User: The target is a RusA family crossover junction endodeoxyribonuclease from the Terrabacteria group.

Target sequence: MSVSFRVGFVHGLQRHRMTRGGHAYDTERNVVDKSEIAACYRNACHASPRSRPTCAPRRVPVAVDVYIQRPLPMSRPKRCDGEDDTYKPDADNVAKLVLDALSGVAYEDDAQVVRVCVTKARRRRGVDEHMTVTIRRPDWGDR

Starting minibinder sequence: QRVYLALRSRASGKPRVLKPGPEAHARLRSDPDFVERLERPGGYTDVRLLDDAEAERFARENGLDLAEIRRQ

Co-folded model of the target and the binder:
């Protein structure tokens, strides 16, 4: 059983900011991005044929997949269509943003996430930048 | 009453409108510099808070599905 949703941007988590007193606070972009990711997730849950708790209860294991698709920029020749996406943001920074956004939303605690898979797909001309996020129960391959 | 946030992606140039979650909404109400700082670090431009009528007009002008956004 899984929920998949599309997010219309690809961002990594920004480093937090510090007050003059040395206290950390989240960046404005992180706050907005997390809000959007959480909204997309809730929307997908409500569109599911089977209603269930949107937040996995404590100790329930969760697997998260993030599939990143970015366009081949118009400045690149068409022959580069399908080139590897070796450009920022880093895959792990995108994962951190998604996982932070879903904490207290899809699961109570990040510790519940027992598997994370992030893919930066080859860049393609004519697609919109997006990521597809899947929240599911882990599949260990046991009989 | 303004409950929507309009913004534009710097990377794609695409406009978006969203209903901010509790933290984002609290920051927007309490911090007069939030919008300016959101635009400064990159990622977004043309950020503003909209009421329902403004959001409807914005969505119509930019081909966005406000009905889906309202269902959140």
């Amino acid at each position: 059983m899984s929920v998949s949703f599309r997010v219309g941007f690809v961002h990594g988590l920004q480093r937090h900011r510090m007050t003059r007193g040395g206290h950390a606070y989240d960046t404005e972009r992180n706050v907005v991005d997390k809000s959007e990711i959480a909204a997309c997730y809730r929307n997908a849950c409500h569109a599911s044929p089977r209603s269930r708790p949107t937040c996995a209860p404590r100790r329930v294991p969760v697997a998260v997949d993030v599939y990143i698709q970015r366009p081949l920029p118009m400045s690149r020749p068409k022959r580069c269509d399908g080139e590897d996406d070796t450009y920022k943001p880093d895959a792990d920074n995108v994962a951190k943003l998604v996982l932070d956004a879903l904490s207290g939303v899809a699961y109570e605690d990040d510790a519940q996430v027992v598997r994370v898979c992030v893919t930066k797909a080859r860049r393609r001309r004519g697609v919109d930048e997006h990521m597809t996020v899947t929240i599911r129960r882990p599949d260990w391959g046991d009989r | 009453q303004r409950v929507y946030l309009a913004l534009r992606s710097r990377a794609s140039g695409k406009p978006r409108v969203l209903k901010p979650g509790p933290e984002a909404h609290a920051r927007l109400r309490s911090d007069p510099d939030f919008v300016e700082r959101l635009e400064r670090p990159g990622g977004y431009t043309d950020v503003r808070l909209l009421d329902d009528a403004e959001a409807e007009r914005f969505a119509r002008e930019n081909g966005l599905d406000l009905a889906e956004i309202r269902r959140q």

Every structure here is computed rather than measured, as is every gain, loss or lack of change.

How would the binder mutations p.Ala24Gln and p.Glu68Asp together change the interaction?

Expert: They are predicted to weaken it greatly. Ala24, in helix 1, grazes target Val31 and Ser35, and loop residue Glu68 grazes target Asn43. The variant has no reliable bound position, and neither mutation can be blamed alone.

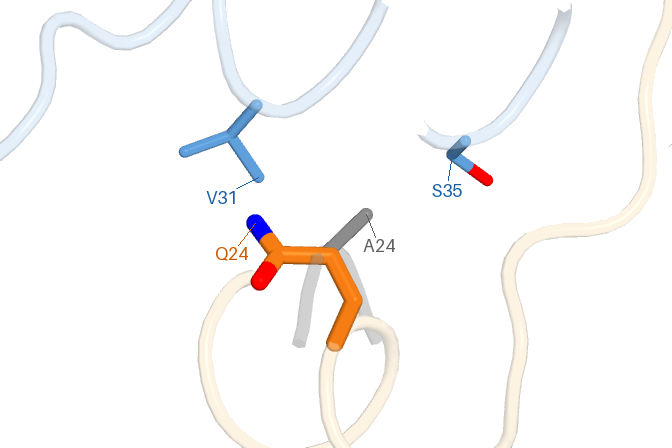
p.Ala24Gln overlaid on the baseline pose near target Val31 and Ser35, with the old side chain gray, the new one orange and target residues blue. Throughout, dashed lines are the polar contacts of just the one model drawn; the text follows the consensus of the predictions, so the two can differ.

User: Could p.Arg37Gln boost affinity?

Expert: No, it is predicted to reduce binding. Glutamine in helix 2 still rests against target Glu28 and removes a like charge near target Arg17, but loses the salt bridge to Glu28, which apparently matters more. Binder Leu38 also loses contact with target Arg29.

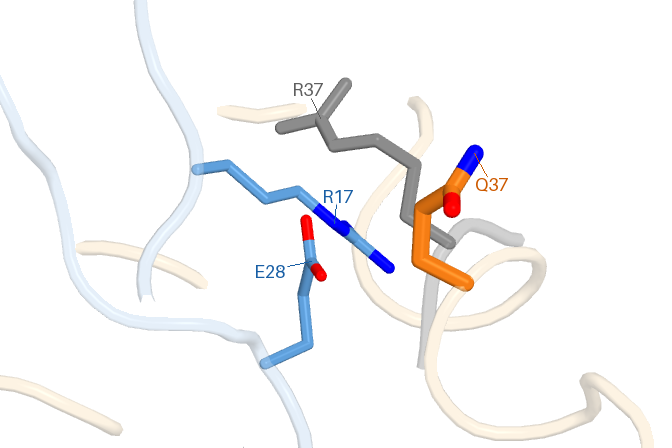
p.Arg37Gln with target Arg17 and Glu28.

User: Any binding benefit from p.Gly21Ile?

Expert: None, it is a predicted liability. This loop glycine makes a backbone hydrogen bond to target Ser35, and with isoleucine the binder's placement becomes uncertain. A side chain that branches next to the backbone may fit poorly here.

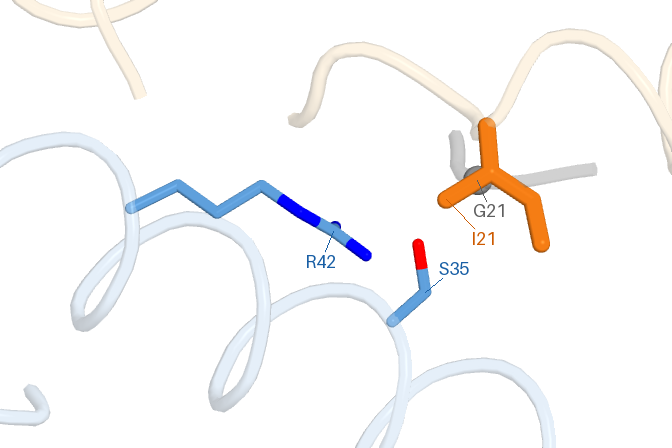
p.Gly21Ile overlaid on the baseline pose near target Ser35 and Arg42.

User: Suppose the binder carries p.Glu68His. What happens to binding?

Expert: Little change is expected. Histidine lies against target Asn43, which glutamate only brushes, but the closer contact brings no evident advantage. The starting design remains the baseline.

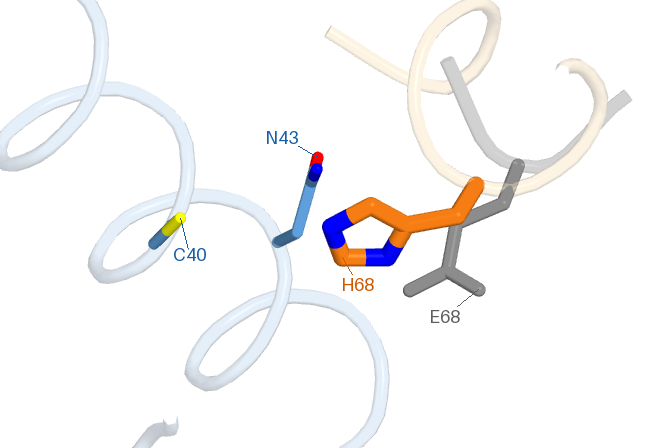
p.Glu68His with target Cys40 and Asn43.

User: Judge the p.Leu5Val variant: does binding drop?

Expert: Yes, predicted binding drops sharply. Leu5, in strand 1, sits against target Val32, and the variant has no dependable docking arrangement. The shorter valine may fail to reach that hydrophobic spot, or may support the binder's fold less well.

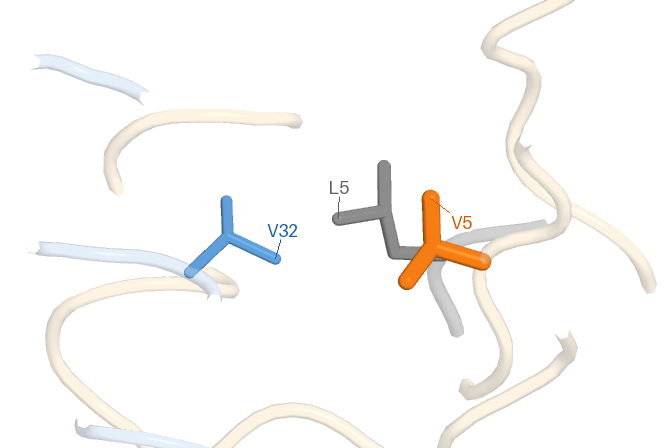
p.Leu5Val with target Val32.

User: Would p.Lys19Val disrupt binding?

Expert: No, it is expected to enhance binding, and this variant becomes the baseline. Both lysine and valine at this loop position only skim target Ser35, so the contacts do not explain the gain.

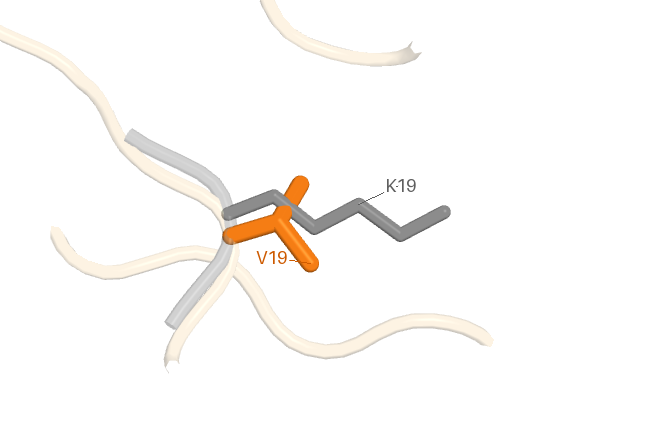
p.Lys19Val, with no target residue close enough to draw.

User: How would p.Arg16Leu change the interaction?

Expert: It is predicted to weaken it severely. Arg16, in strand 2, lies against target Phe9 and Glu36 and forms a salt bridge with the latter. Leucine keeps no consistent contact, and the binder shifts position. Arginine's reach and charge probably help anchor it.

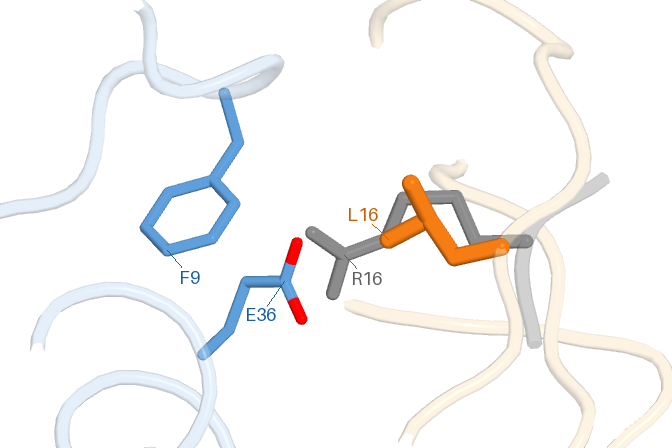
p.Arg16Leu with target Phe9 and Glu36.

User: Could p.Asp52Glu boost affinity?

Expert: No, it is expected to lower it. Neither acid at this helix 3 position is in steady touch with the target, so the interface offers no explanation.

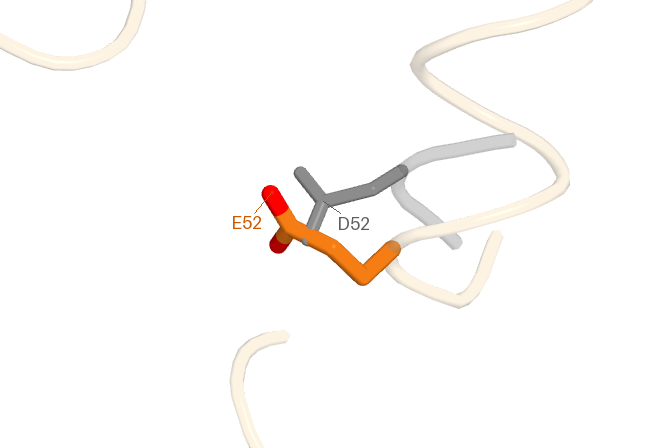
p.Asp52Glu, with no target residue close enough to draw.

User: Any binding benefit from p.Tyr44Trp?

Expert: None, modelled binding is worse. Loop residue Tyr44 nestles against target His11 and Arg29 and hydrogen bonds to Asp33. Tryptophan keeps a bond to Asp33 but leans on target Phe9, Val32 and Glu36 instead, while binder Arg16 loses contact with Phe9. Binder Ala11, Arg27 and Pro41 gain contacts, which seemingly cannot make up for the original fit.

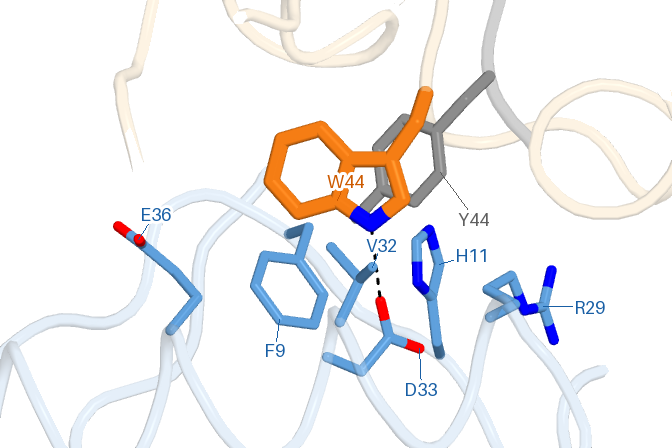
p.Tyr44Trp with target Phe9, His11, Arg29, Val32, Asp33 and Glu36.

User: Suppose p.Phe34Tyr is introduced. What happens to binding?

Expert: It is expected to weaken a great deal. Phe34, in helix 2, covers target Glu28, Val31 and Val32, whereas the variant cannot be placed with confidence. The added hydroxyl may be crowded, or buried without a hydrogen bond partner.

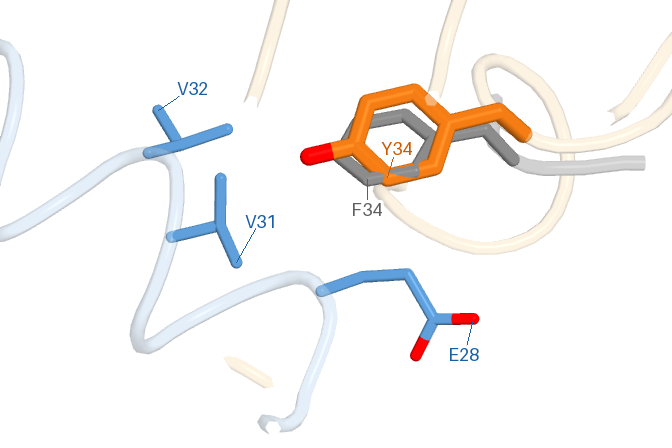
p.Phe34Tyr with target Glu28, Val31 and Val32.

User: Judge p.Pro41Asp: does binding drop?

Expert: No, predicted binding climbs, and the mutation joins p.Lys19Val in the baseline. Pro41, in helix 2, hardly reaches target Gln14, while aspartate forms a salt bridge with target Arg17, a plausible source of the gain. Binder Lys14 also gains a hydrogen bond to the backbone of target Gly8, and binder Arg16 a salt bridge with target Asp33.

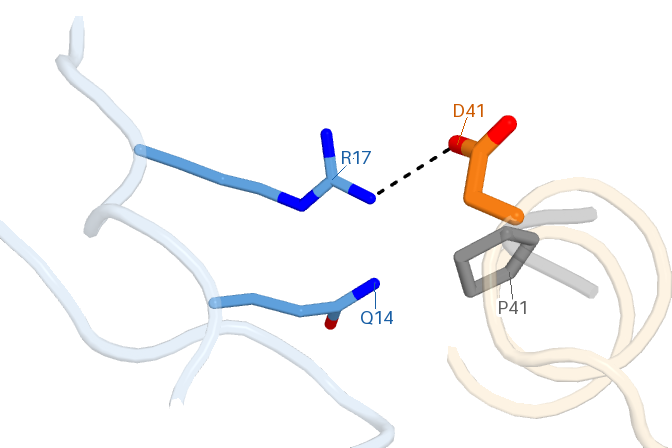
p.Pro41Asp with target Gln14 and Arg17.

User: Would p.Phe34Trp with p.Leu38Ile disrupt binding?

Expert: Yes, the predicted disruption is severe. These helix 2 residues share target Glu28 and Val32, with Phe34 also meeting Val31 and Leu38 meeting Arg29. No trustworthy pose emerges for the variant. A larger ring or altered branching could spoil a snug fit, but their effects cannot be separated.

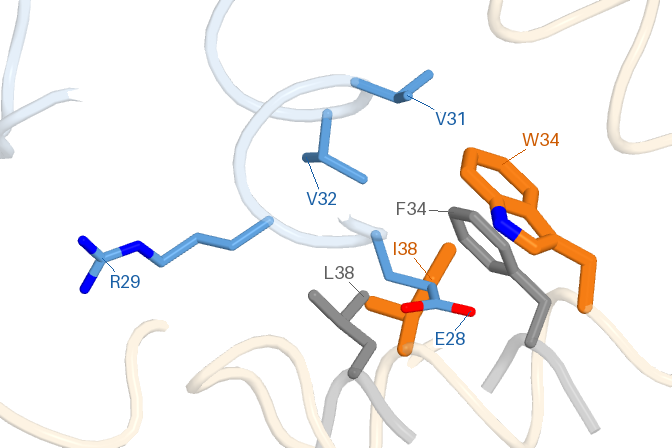
p.Phe34Trp and p.Leu38Ile with target Glu28, Arg29, Val31 and Val32.

User: How would p.Asp41Glu change the interaction?

Expert: It likely wouldn't change it. Glutamate preserves the salt bridge with target Arg17, suggesting that charge matters more than length here. The baseline keeps Asp41.

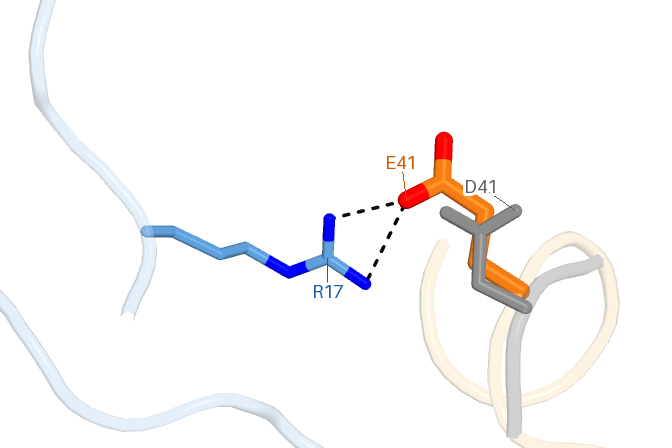
p.Asp41Glu with target Arg17.

User: Could p.Gln72Leu boost affinity?

Expert: No, modelled binding stays level. The binder's terminal glutamine rests on target Ala39, and leucine extends that contact to Asn43. As at binder position 68, touching Asn43 seems to add little, and Gln72 stays.

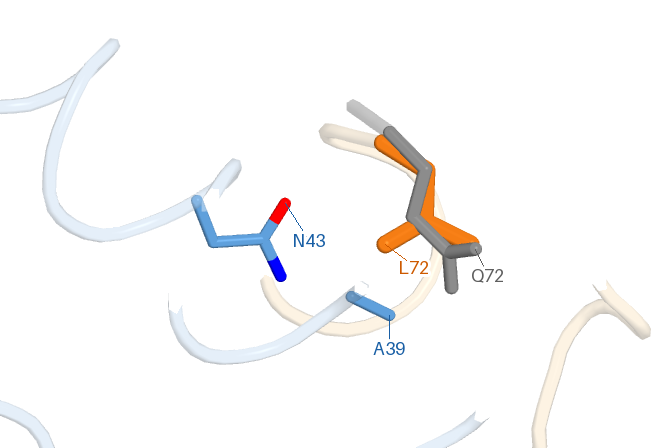
p.Gln72Leu with target Ala39 and Asn43.

User: Any binding benefit from p.Leu18Phe with p.Ala24Leu?

Expert: Yes, a large predicted benefit, and both enter the baseline. Glancing contacts become close packing: Phe18, in strand 2, against target Val32, Ser35 and Glu36, and Leu24 against target Val31, Val32 and Ser35. The larger hydrophobic side chains probably fill space along the target helix, though neither can be credited alone.

Nearby, binder Lys14 gains a salt bridge with target Asp128, and binder Arg16 trades its bridge to target Asp33 for packing against Gly8 and Glu36. Binder Leu5 leaves target Val32, and binder Arg27 loses a hydrogen bond to the backbone of target Asp26.

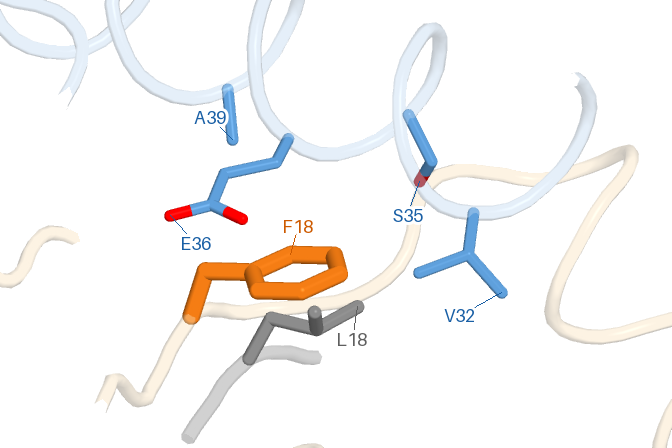
p.Leu18Phe with target Val32, Ser35, Glu36 and Ala39.

User: Suppose p.Lys14Val is introduced. What happens to binding?

Expert: Very little is predicted to change. Lys14, in strand 2, pairs with target Asp128 and hydrogen bonds to the backbones of target Gly8 and Glu129, while valine makes no lasting contact. Those polar interactions may barely repay the cost of displacing water. The baseline retains lysine.

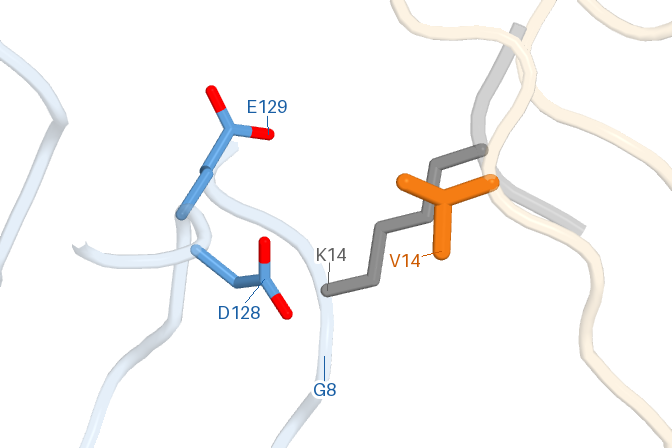
p.Lys14Val with target Gly8, Asp128 and Glu129.

User: Judge p.Val19Ala: does binding drop?

Expert: No, it is predicted to hold steady. Valine just brushes target Ala39, and alanine brushes Ser35 and Ala39, so valine's particular shape seems unnecessary. Val19 stays in the baseline.

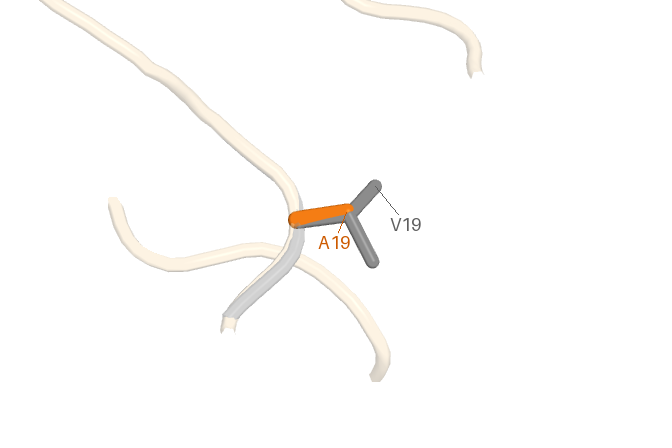
p.Val19Ala, with no target residue close enough to draw.

User: Would p.Lys14Tyr with p.Tyr44Ile disrupt binding?

Expert: Yes, computed binding suffers heavily. Tyr14 lies against target Asp128 without lysine's polar bonds, and Ile44 gives up the contacts with target His11, Arg29 and Asp33. Binder Arg16 regains its bridge to Asp33 but leaves target Gly8. Since position 14 tolerates valine, losing Tyr44 is a plausible cause, but this variant does not isolate it.

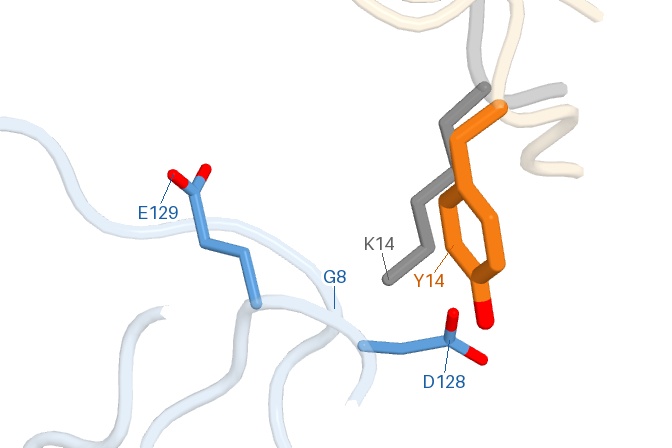
p.Lys14Tyr with target Gly8, Asp128 and Glu129.

User: How would p.Gly21Leu change the interaction?

Expert: It would likely make no difference, so Gly21 stays. Leucine keeps the backbone hydrogen bond to target Ser35 and adds packing against target Ala38 and Arg42. Bulk is therefore tolerated here, and isoleucine's poorer result may reflect its branching or the earlier baseline.

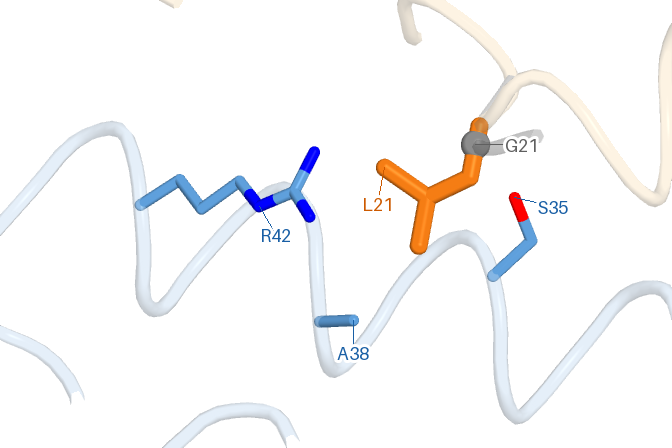
p.Gly21Leu with target Ser35, Ala38 and Arg42.

User: Which design is best overall?

Expert: The one carrying p.Leu18Phe, p.Lys19Val, p.Ala24Leu and p.Pro41Asp. It is predicted to bind far better than the starting design, with a confidently modelled interface.

Its sequence: QRVYLALRSRASGKPRVFVPGPELHARLRSDPDFVERLERDGGYTDVRLLDDAEAERFARENGLDLAEIRRQ

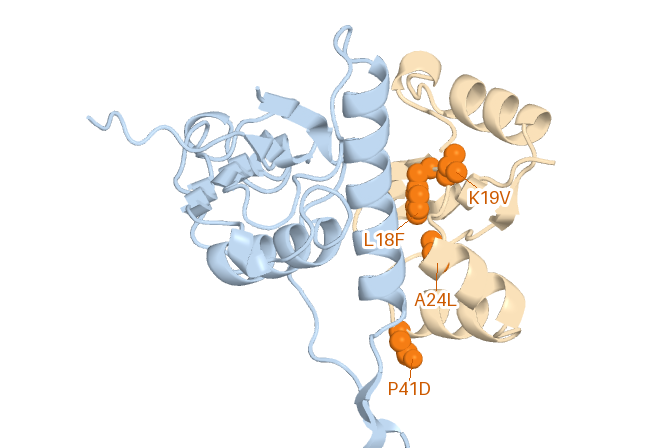
The final complex, with the target pale blue, the binder pale orange and side chains that differ from the start as orange spheres.

User: What does this target want from a binder?

Expert: The predictions favor closely fitted hydrophobic side chains over the target helix around Val31, Val32 and Ser35, supplied by binder Phe18, Leu24, Phe34 and Leu38. Around them, they favor complementary charges: binder Arg16 for target Glu36, binder Arg37 for target Glu28, and either acid at binder position 41 for target Arg17. Binder Tyr44 suits target His11, Arg29 and Asp33 with its ring and hydrogen bond, and the backbone at binder position 21 engages target Ser35. Valine or alanine serves at position 19, while extra contacts from positions 21, 68 and 72 bring no predicted gain.

The predictions argue against removing the charge of binder Arg16 or Arg37, adding a hydroxyl to Phe34, or replacing Tyr44. They also disfavor glutamate at position 52 and, at least in the starting design, valine at 5 and isoleucine at 21.